# Changing side chains on a helical binder of molybdopterin molybdenumtransferase

How can two helices grip a protein surface that mixes hydrophobic side chains, exposed backbone and scattered charges? They must cover the greasy parts without crowding them, and offer partners to polar groups that would otherwise bond with water. Here the surface belongs to a molybdopterin molybdenumtransferase from the Terrabacteria group, and the binder has 67 residues. Nothing described here has been made or assayed: all structures and binding effects are computed.

Target sequence: MFSVYVRPRVLFLPTGDELVPFGGGVPTGSNTESNSVMLWAMIRRFGGQPSVSRILEDDPDVIKDALLCGIRQADLVVIGAGSSKGSKDFTMDVLDSIGTVIVRELGVAPGKHCSLTMVEGVPVMGIPGPPGGAQLISEYYIKAAIELLVTGKIRPVPWVSAVLDGDIPSRPIDFMQGMELSVHKGIFHGVPWPVSGRTRTECRNDLKAICYCPKGRRFTKGETVKVELPLAEIPVQWQQV

Starting binder: DDEEEYRELVTRLFRALMRYNRVRFRLAAQDDDDEEEREEDEEELEELRKEIASLFPRIMRIARRRR

Predicted starting complex, target first:
Amino acid sequence: MFSVYVRPRVLFLPTGDELVPFGGGVPTGSNTESNSVMLWAMIRRFGGQPSVSRILEDDPDVIKDALLCGIRQADLVVIGAGSSKGSKDFTMDVLDSIGTVIVRELGVAPGKHCSLTMVEGVPVMGIPGPPGGAQLISEYYIKAAIELLVTGKIRPVPWVSAVLDGDIPSRPIDFMQGMELSVHKGIFHGVPWPVSGRTRTECRNDLKAICYCPKGRRFTKGETVKVELPLAEIPVQWQQV
Amino acid sequence: DDEEEYRELVTRLFRALMRYNRVRFRLAAQDDDDEEEREEDEEELEELRKEIASLFPRIMRIARRRR
């Protein structure tokens, strides 16, 4: 079946950033600017036609007007959620007032504040402000939404079994644990990405591999786990295993 | 009304997408202690795929009439 969504128009509505805690310096850029650049590139890779609005103030009337305008010019709207509790609350109140909320928030981190609302037949997806969460939501949900519009299908995400080379702590919420995969003596090994130990450029160039960790579940070094490979740029040699 | 039907069908489509991802994550995280639970989740994924496949042509037919 040929889709009318040959290259779905995907509008990103960035919102103002919260003040970012500093680890001894000024951030190299705002979360909003980083997410805009990332989303532009990822949306194109997924087969969509990206556009990015001006950065919206954290103001209910501004957000409402931008959403109502955006759904008239896009097939999918993505809005940056305010990272604070207050900012997220009024964005969801606006969405609830103009559309039908399908998912108010995911029960998983990093992506808890991801939402989906249908507004006059157009999906509007809220994404978290922190770039790590925004990237995961893009790889799992935005990619799938674009592919669904283009093809009418949902592709299975390939996975492999991997032996853990480090512990994964239990958490009070379901968690998407990133890790770095390698092959040693014919077996996949996963080094869990440190939640707090990586301070440099670690997250931008690493191959993303994801272990889904249920709430309260702890994994120990040496355990075998299922690891998903959601990246569109995975080298073909990964898929041979 | 074509507009109302379109909105309903697209809403069902995206509900199915979100449910599919939830079930898939649950299946990926399961221990193999309960074969029956795995089979139930796999069956639900297949049902969701079939629902999506059924909805999409209907949505496209309405969308083409609107163009």

The binder's first helix lays F14, L17 and M18 against a hydrophobic patch that includes target L116, M118, Y141, A145 and L148. Farther along, binder F25 meets target Y140, M176 and Y212. The second helix reaches the target's N-terminus and the stretch from L149 to I154. Each variant is built on and compared with the template, meaning the best design so far.

## A28G

A28G is predicted to be harmless, though no improvement. In the first helix, alanine only grazes target K226 and E228, and glycine only grazes Y212. Neighboring binder A29 loses its contact with Y212. The methyl group at position 28 seems to contribute little, and the starting design remains the template.

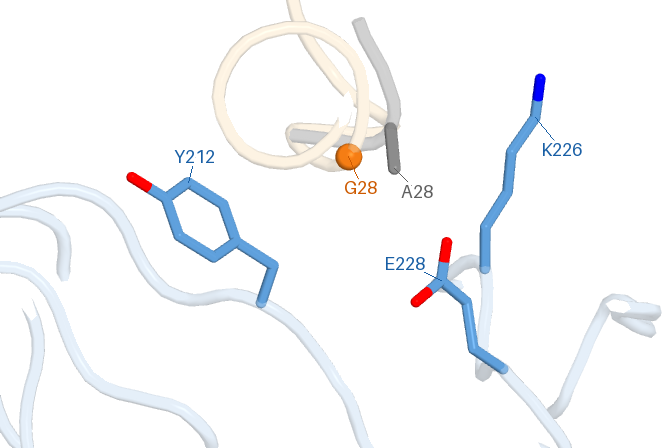
A28G near target Y212, K226 and E228, with the old side chain gray, the new one orange and target residues blue. Only one of the repeated predictions is pictured each time, with dashes for its possible hydrogen bonds; the discussion ignores those that don't recur across predictions.

## T11I + R22E + A28G + D31E

Together these changes give a large predicted loss. I11 keeps threonine's contact with target M118 and adds T100 and I102. E22 gives up a glancing contact with target G107, G28 remains marginal, and E31, in the loop, preserves the salt bridge to target R217. Elsewhere, binder Y6 loses its hydrogen bond to target Y5. The contacts identify no clear cause, but they show that touching more of the target does not guarantee a better design.

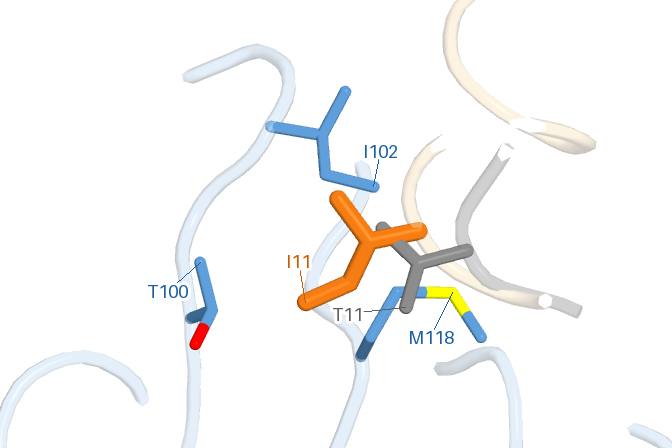
T11I beside target T100, I102 and M118.

## F14Y + L17I + F25L + A28L

The predicted effect is strongly negative. Y14 still meets target L116, M118 and P123 but loses A145 and L149. I17, branched closer to the backbone than leucine, loses target A144 and A145, while L25 loses Y140. L28 gains contact with target K226 and E228. A poorer fit along the hydrophobic face is a plausible cause, although no single change can be blamed.

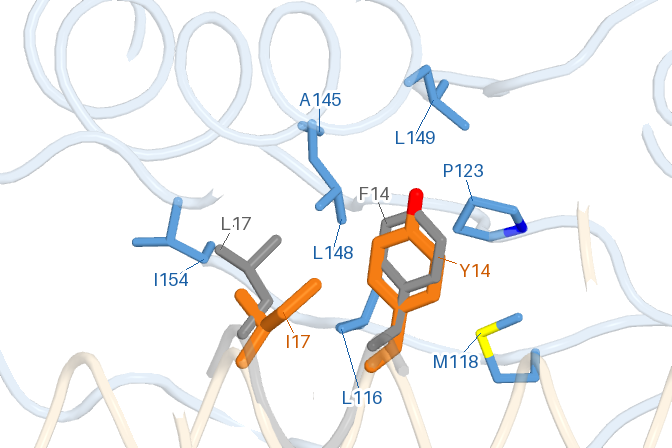
F14Y and L17I among target L116, M118, P123, A145, L148, L149 and I154.

## M18L

Predicted affinity decreases sharply with M18L alone. Leucine touches the same target residues as methionine, V103, L116 and Y141, yet binder Y6, A29 and F56 each lose a contact elsewhere. Methionine's slender, flexible chain may settle into a shape that leucine cannot match without shifting the binder.

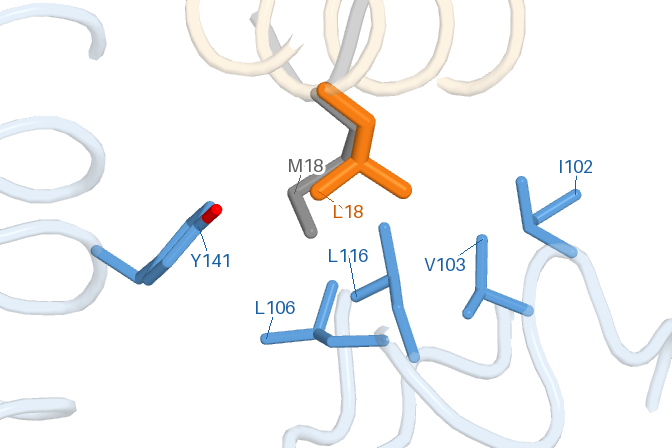
M18L with target I102, V103, L106, L116 and Y141.

## R7M + N21H + R24N + F25L

This combination is predicted to be very harmful. M7 retains contact with target E120 and G121, and H21 with Y141. The shorter, neutral N24, however, loses arginine's salt bridge to target E228 and its contacts with Y140 and V157. L25 keeps target Y212 but leaves Y140 and M176. Losing both a charge pair and an aromatic ring at this end of the helix could account for the result.

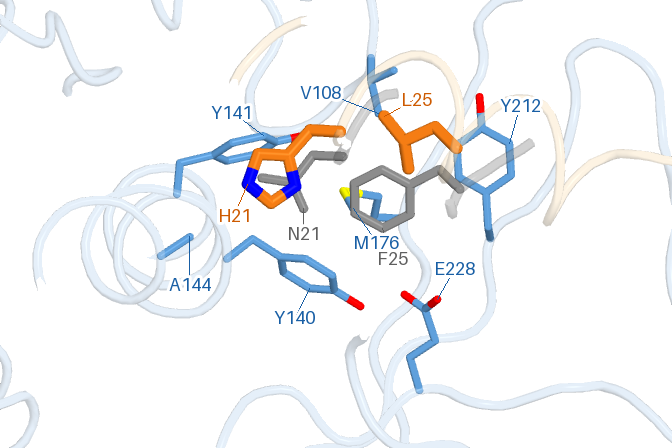
F25L and N21H near target Y140, Y141, M176, Y212 and E228.

## F14L

F14L brings a large predicted loss. Phenylalanine spans target L116, M118, P123, A145 and L149, whereas with leucine the binder cannot be placed reliably, so its new contacts are unknown. The ring probably acts as an anchor that a smaller hydrophobic side chain cannot replace.

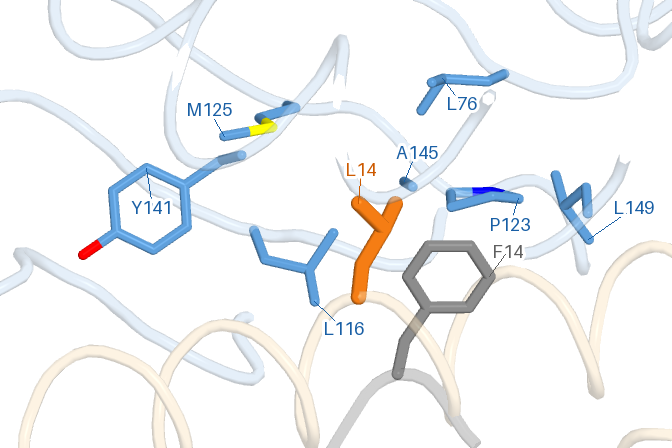
F14L at the site formed by target L116, P123, M125, Y141, A145 and L149.

## I52M

Predicted affinity increases with I52M. In the second helix, isoleucine touches target I154, while the longer methionine reaches both I154 and L148. Binder N21 also gains a hydrogen bond to the backbone of target Y140. The extra reach probably helps the second helix cover the hydrophobic patch alongside the first. This variant becomes the template.

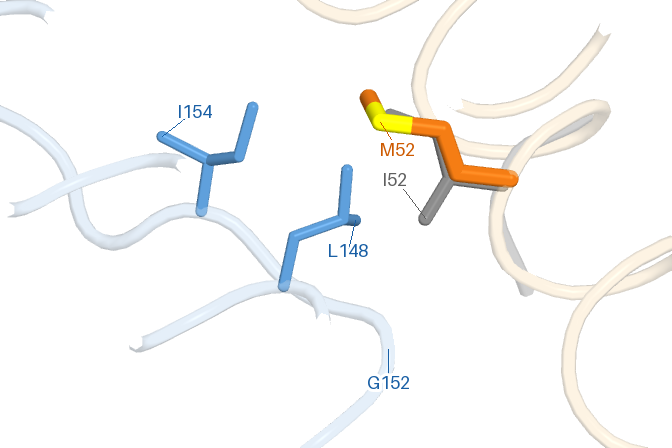
I52M beside target L148, G152 and I154.

## L13M + M52Y + M60T + R64V

The predicted effect of this set is negative and large. M13 keeps leucine's contact with target L148, but Y52 leaves L148 and I154 for G152 and K153. T60 retains target V4 while losing S3 and Y5. V64 also touches V4, but cannot reproduce arginine's hydrogen bond to the backbone of target F2. Binder R67 gains a salt bridge to target D75, though it also approaches the positive R9. The second helix appears to loosen at both its sites, and the template stays as it is.

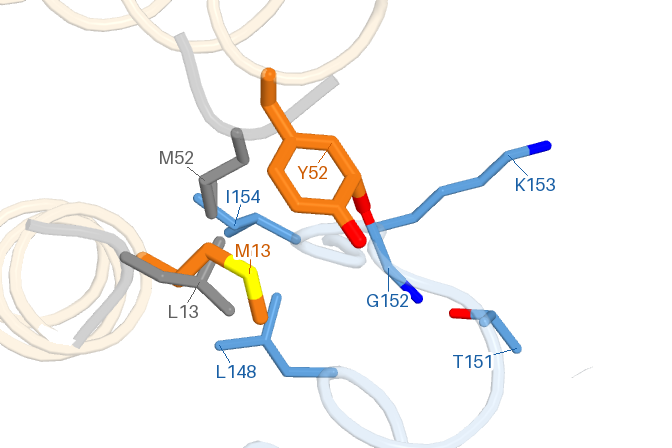
M52Y and L13M near target L148, T151, G152, K153 and I154.

## F25Y

F25Y is predicted to be harmful. Both rings lie against target Y140, Y141, M176 and Y212, so the contacts do not explain the difference. One possibility is that the added hydroxyl sheds water without finding a hydrogen-bond partner.

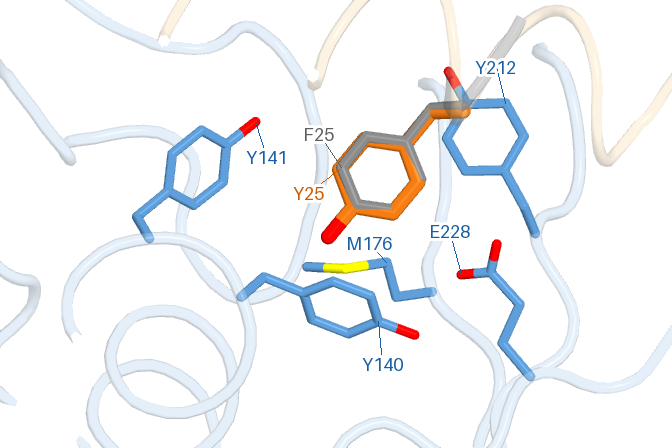
F25Y among target Y140, Y141, M176, Y212 and E228.

## M18W

The result of M18W is a predicted loss. Tryptophan keeps target V103, L116 and Y141 and adds C114 and M125, but binder F14, one helical turn away, loses L116 and M118. The bulky ring seems to gain its contacts at its neighbor's expense. Together with M18L, this suggests that position 18 needs a particular shape as well as hydrophobicity.

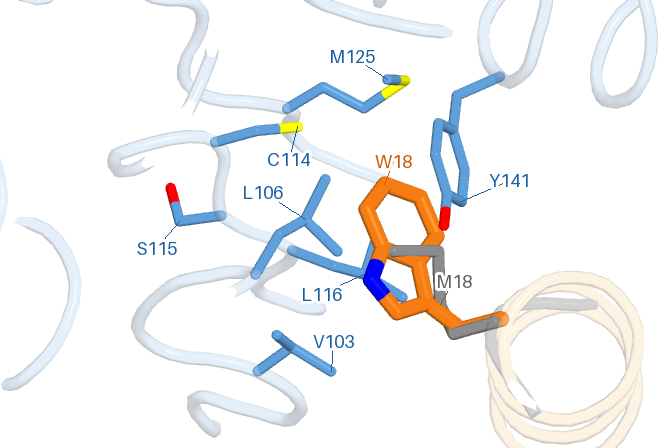
M18W with target V103, C114, L116, M125 and Y141.

## R15H + L17D + A28Y + R64Q

Predicted affinity falls steeply with these changes. H15 stays against target I102, and Y28 gains contacts with Y212, K226 and E228, including a hydrogen bond to E228. D17 loses target A144 and A145 and places a negative charge beside L148 and I154. Q64 loses the bond to the target F2 backbone, and binder N21 loses its bond to Y140. Burying aspartate against hydrophobic residues is a likely cost, though it is not tested alone.

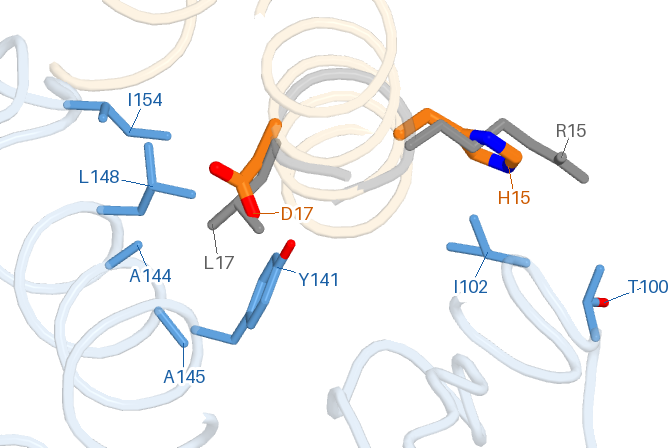
L17D and R15H near target I102, A144, A145, L148 and I154.

## V10M + N21Q + D31E + F56H

This set is predicted to be helpful. M10 touches target G121 where valine touched M118. Q21 preserves the bond to the target Y140 backbone and the contact with Y141. E31 forms a salt bridge to target R217, which D31 makes in the starting design but not in the current template.

Position 56 changes character most. Phenylalanine lies against target M1, S3 and the stretch from L149 to G152. Histidine keeps T151 and G152 and hydrogen-bonds to the backbone of L148, L149 and G152. A helix end exposes backbone carbonyls, which may suit a polar ring here, but the credit belongs to the set as a whole. All its changes pass into the new template.

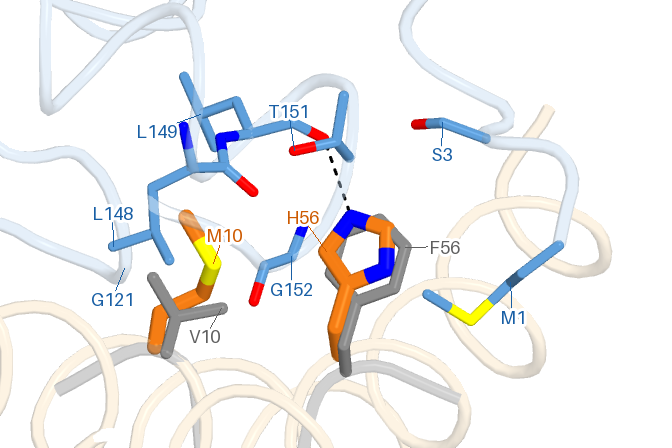
F56H and V10M with target G121, L148, L149, T151 and G152.

## Y20F + Q21H + E31D + P57I

Predicted affinity is essentially unchanged. F20 still touches target I154, H21 keeps the Y140 backbone bond and the Y141 contact, and D31 pairs with R217. I57 has no stable target contact, where proline only brushes M1. The main interactions survive, which probably explains the tolerance. The template is retained.

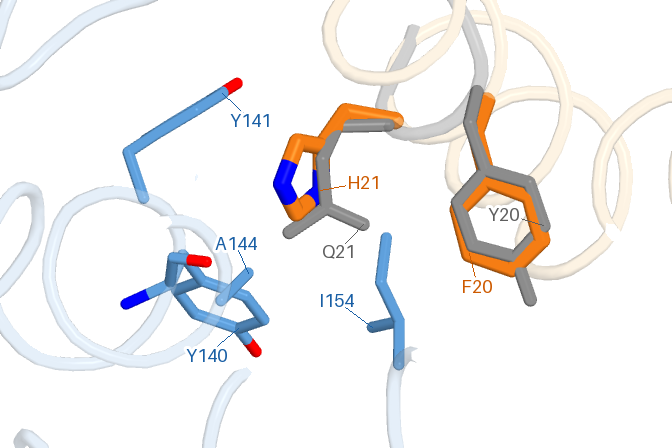
Q21H and Y20F beside target Y140, Y141, A144 and I154.

## L17M

L17M has a neutral predicted effect. Methionine covers target A144, A145, L148 and I154, just as leucine does. Unlike isoleucine and aspartate in earlier variants, it keeps both alanines in reach. With nothing gained, the template keeps L17.

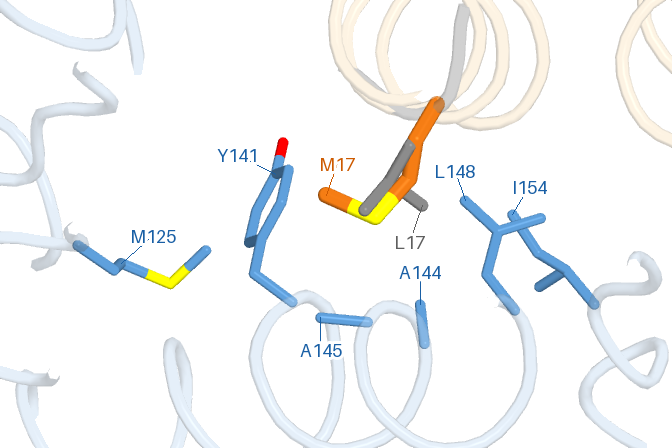
L17M among target Y141, A144, A145, L148 and I154.

## Y6S + Q21V + R24I + M60Y

These changes produce a predicted loss. S6 gives up the hydrogen bond to target Y5 and the contact with G121. V21 still touches target Y141 but cannot bond to the Y140 backbone, and I24 forfeits the E228 salt bridge. Y60 trades target Y5 for F2, while binder R64 loses its bond to F2 and its contact with V4. The combined removal of polar links is a reasonable explanation.

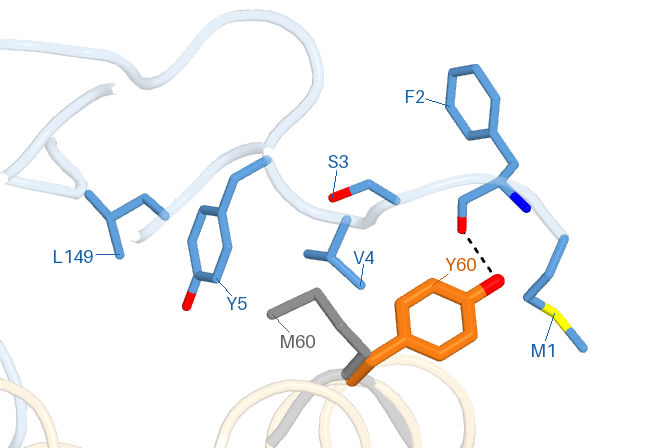
M60Y beside target M1, F2, S3, V4 and Y5.

## The final design

The best design carries V10M + N21Q + D31E + I52M + F56H. It has a confidently modelled interface and is predicted to bind better than the starting design.

Final binder: DDEEEYRELMTRLFRALMRYQRVRFRLAAQEDDDEEEREEDEEELEELRKEMASLHPRIMRIARRRR

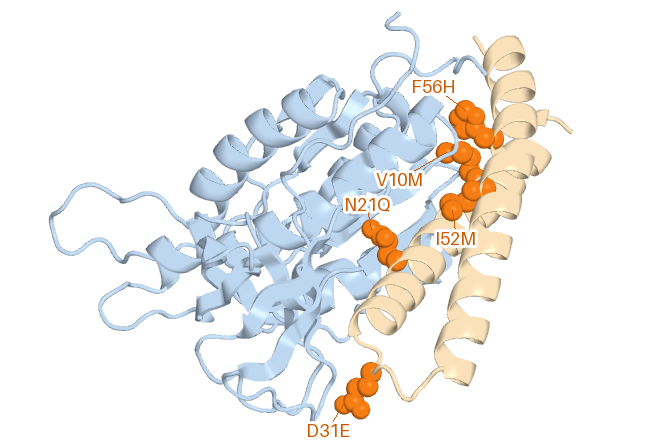
The final complex, with the target pale blue, the binder pale orange and side chains that differ from the start shown as orange spheres.

## What this target wants from a binder

The predictions favor a closely fitted hydrophobic center. Single changes support phenylalanine at binder position 14, methionine at 18, phenylalanine at 25, and either leucine or methionine at 17. At 52, methionine is preferred to isoleucine, apparently because it reaches target L148 as well as I154.

Around that center, the predictions favor polar partners, although this evidence comes from combined changes. These are a hydrogen-bond donor at 21 for the target Y140 backbone, histidine at 56 for the backbone around L148 to G152, arginine at 24 for E228, an acid at 31 for R217, and arginine at 64 for the F2 backbone.

The predictions argue against shrinking F14, putting leucine or tryptophan at 18, or adding a hydroxyl at 25. Less directly, they discourage a charge at 17 and the removal of the surrounding polar links. A new contact is best judged together with what the neighboring side chains lose.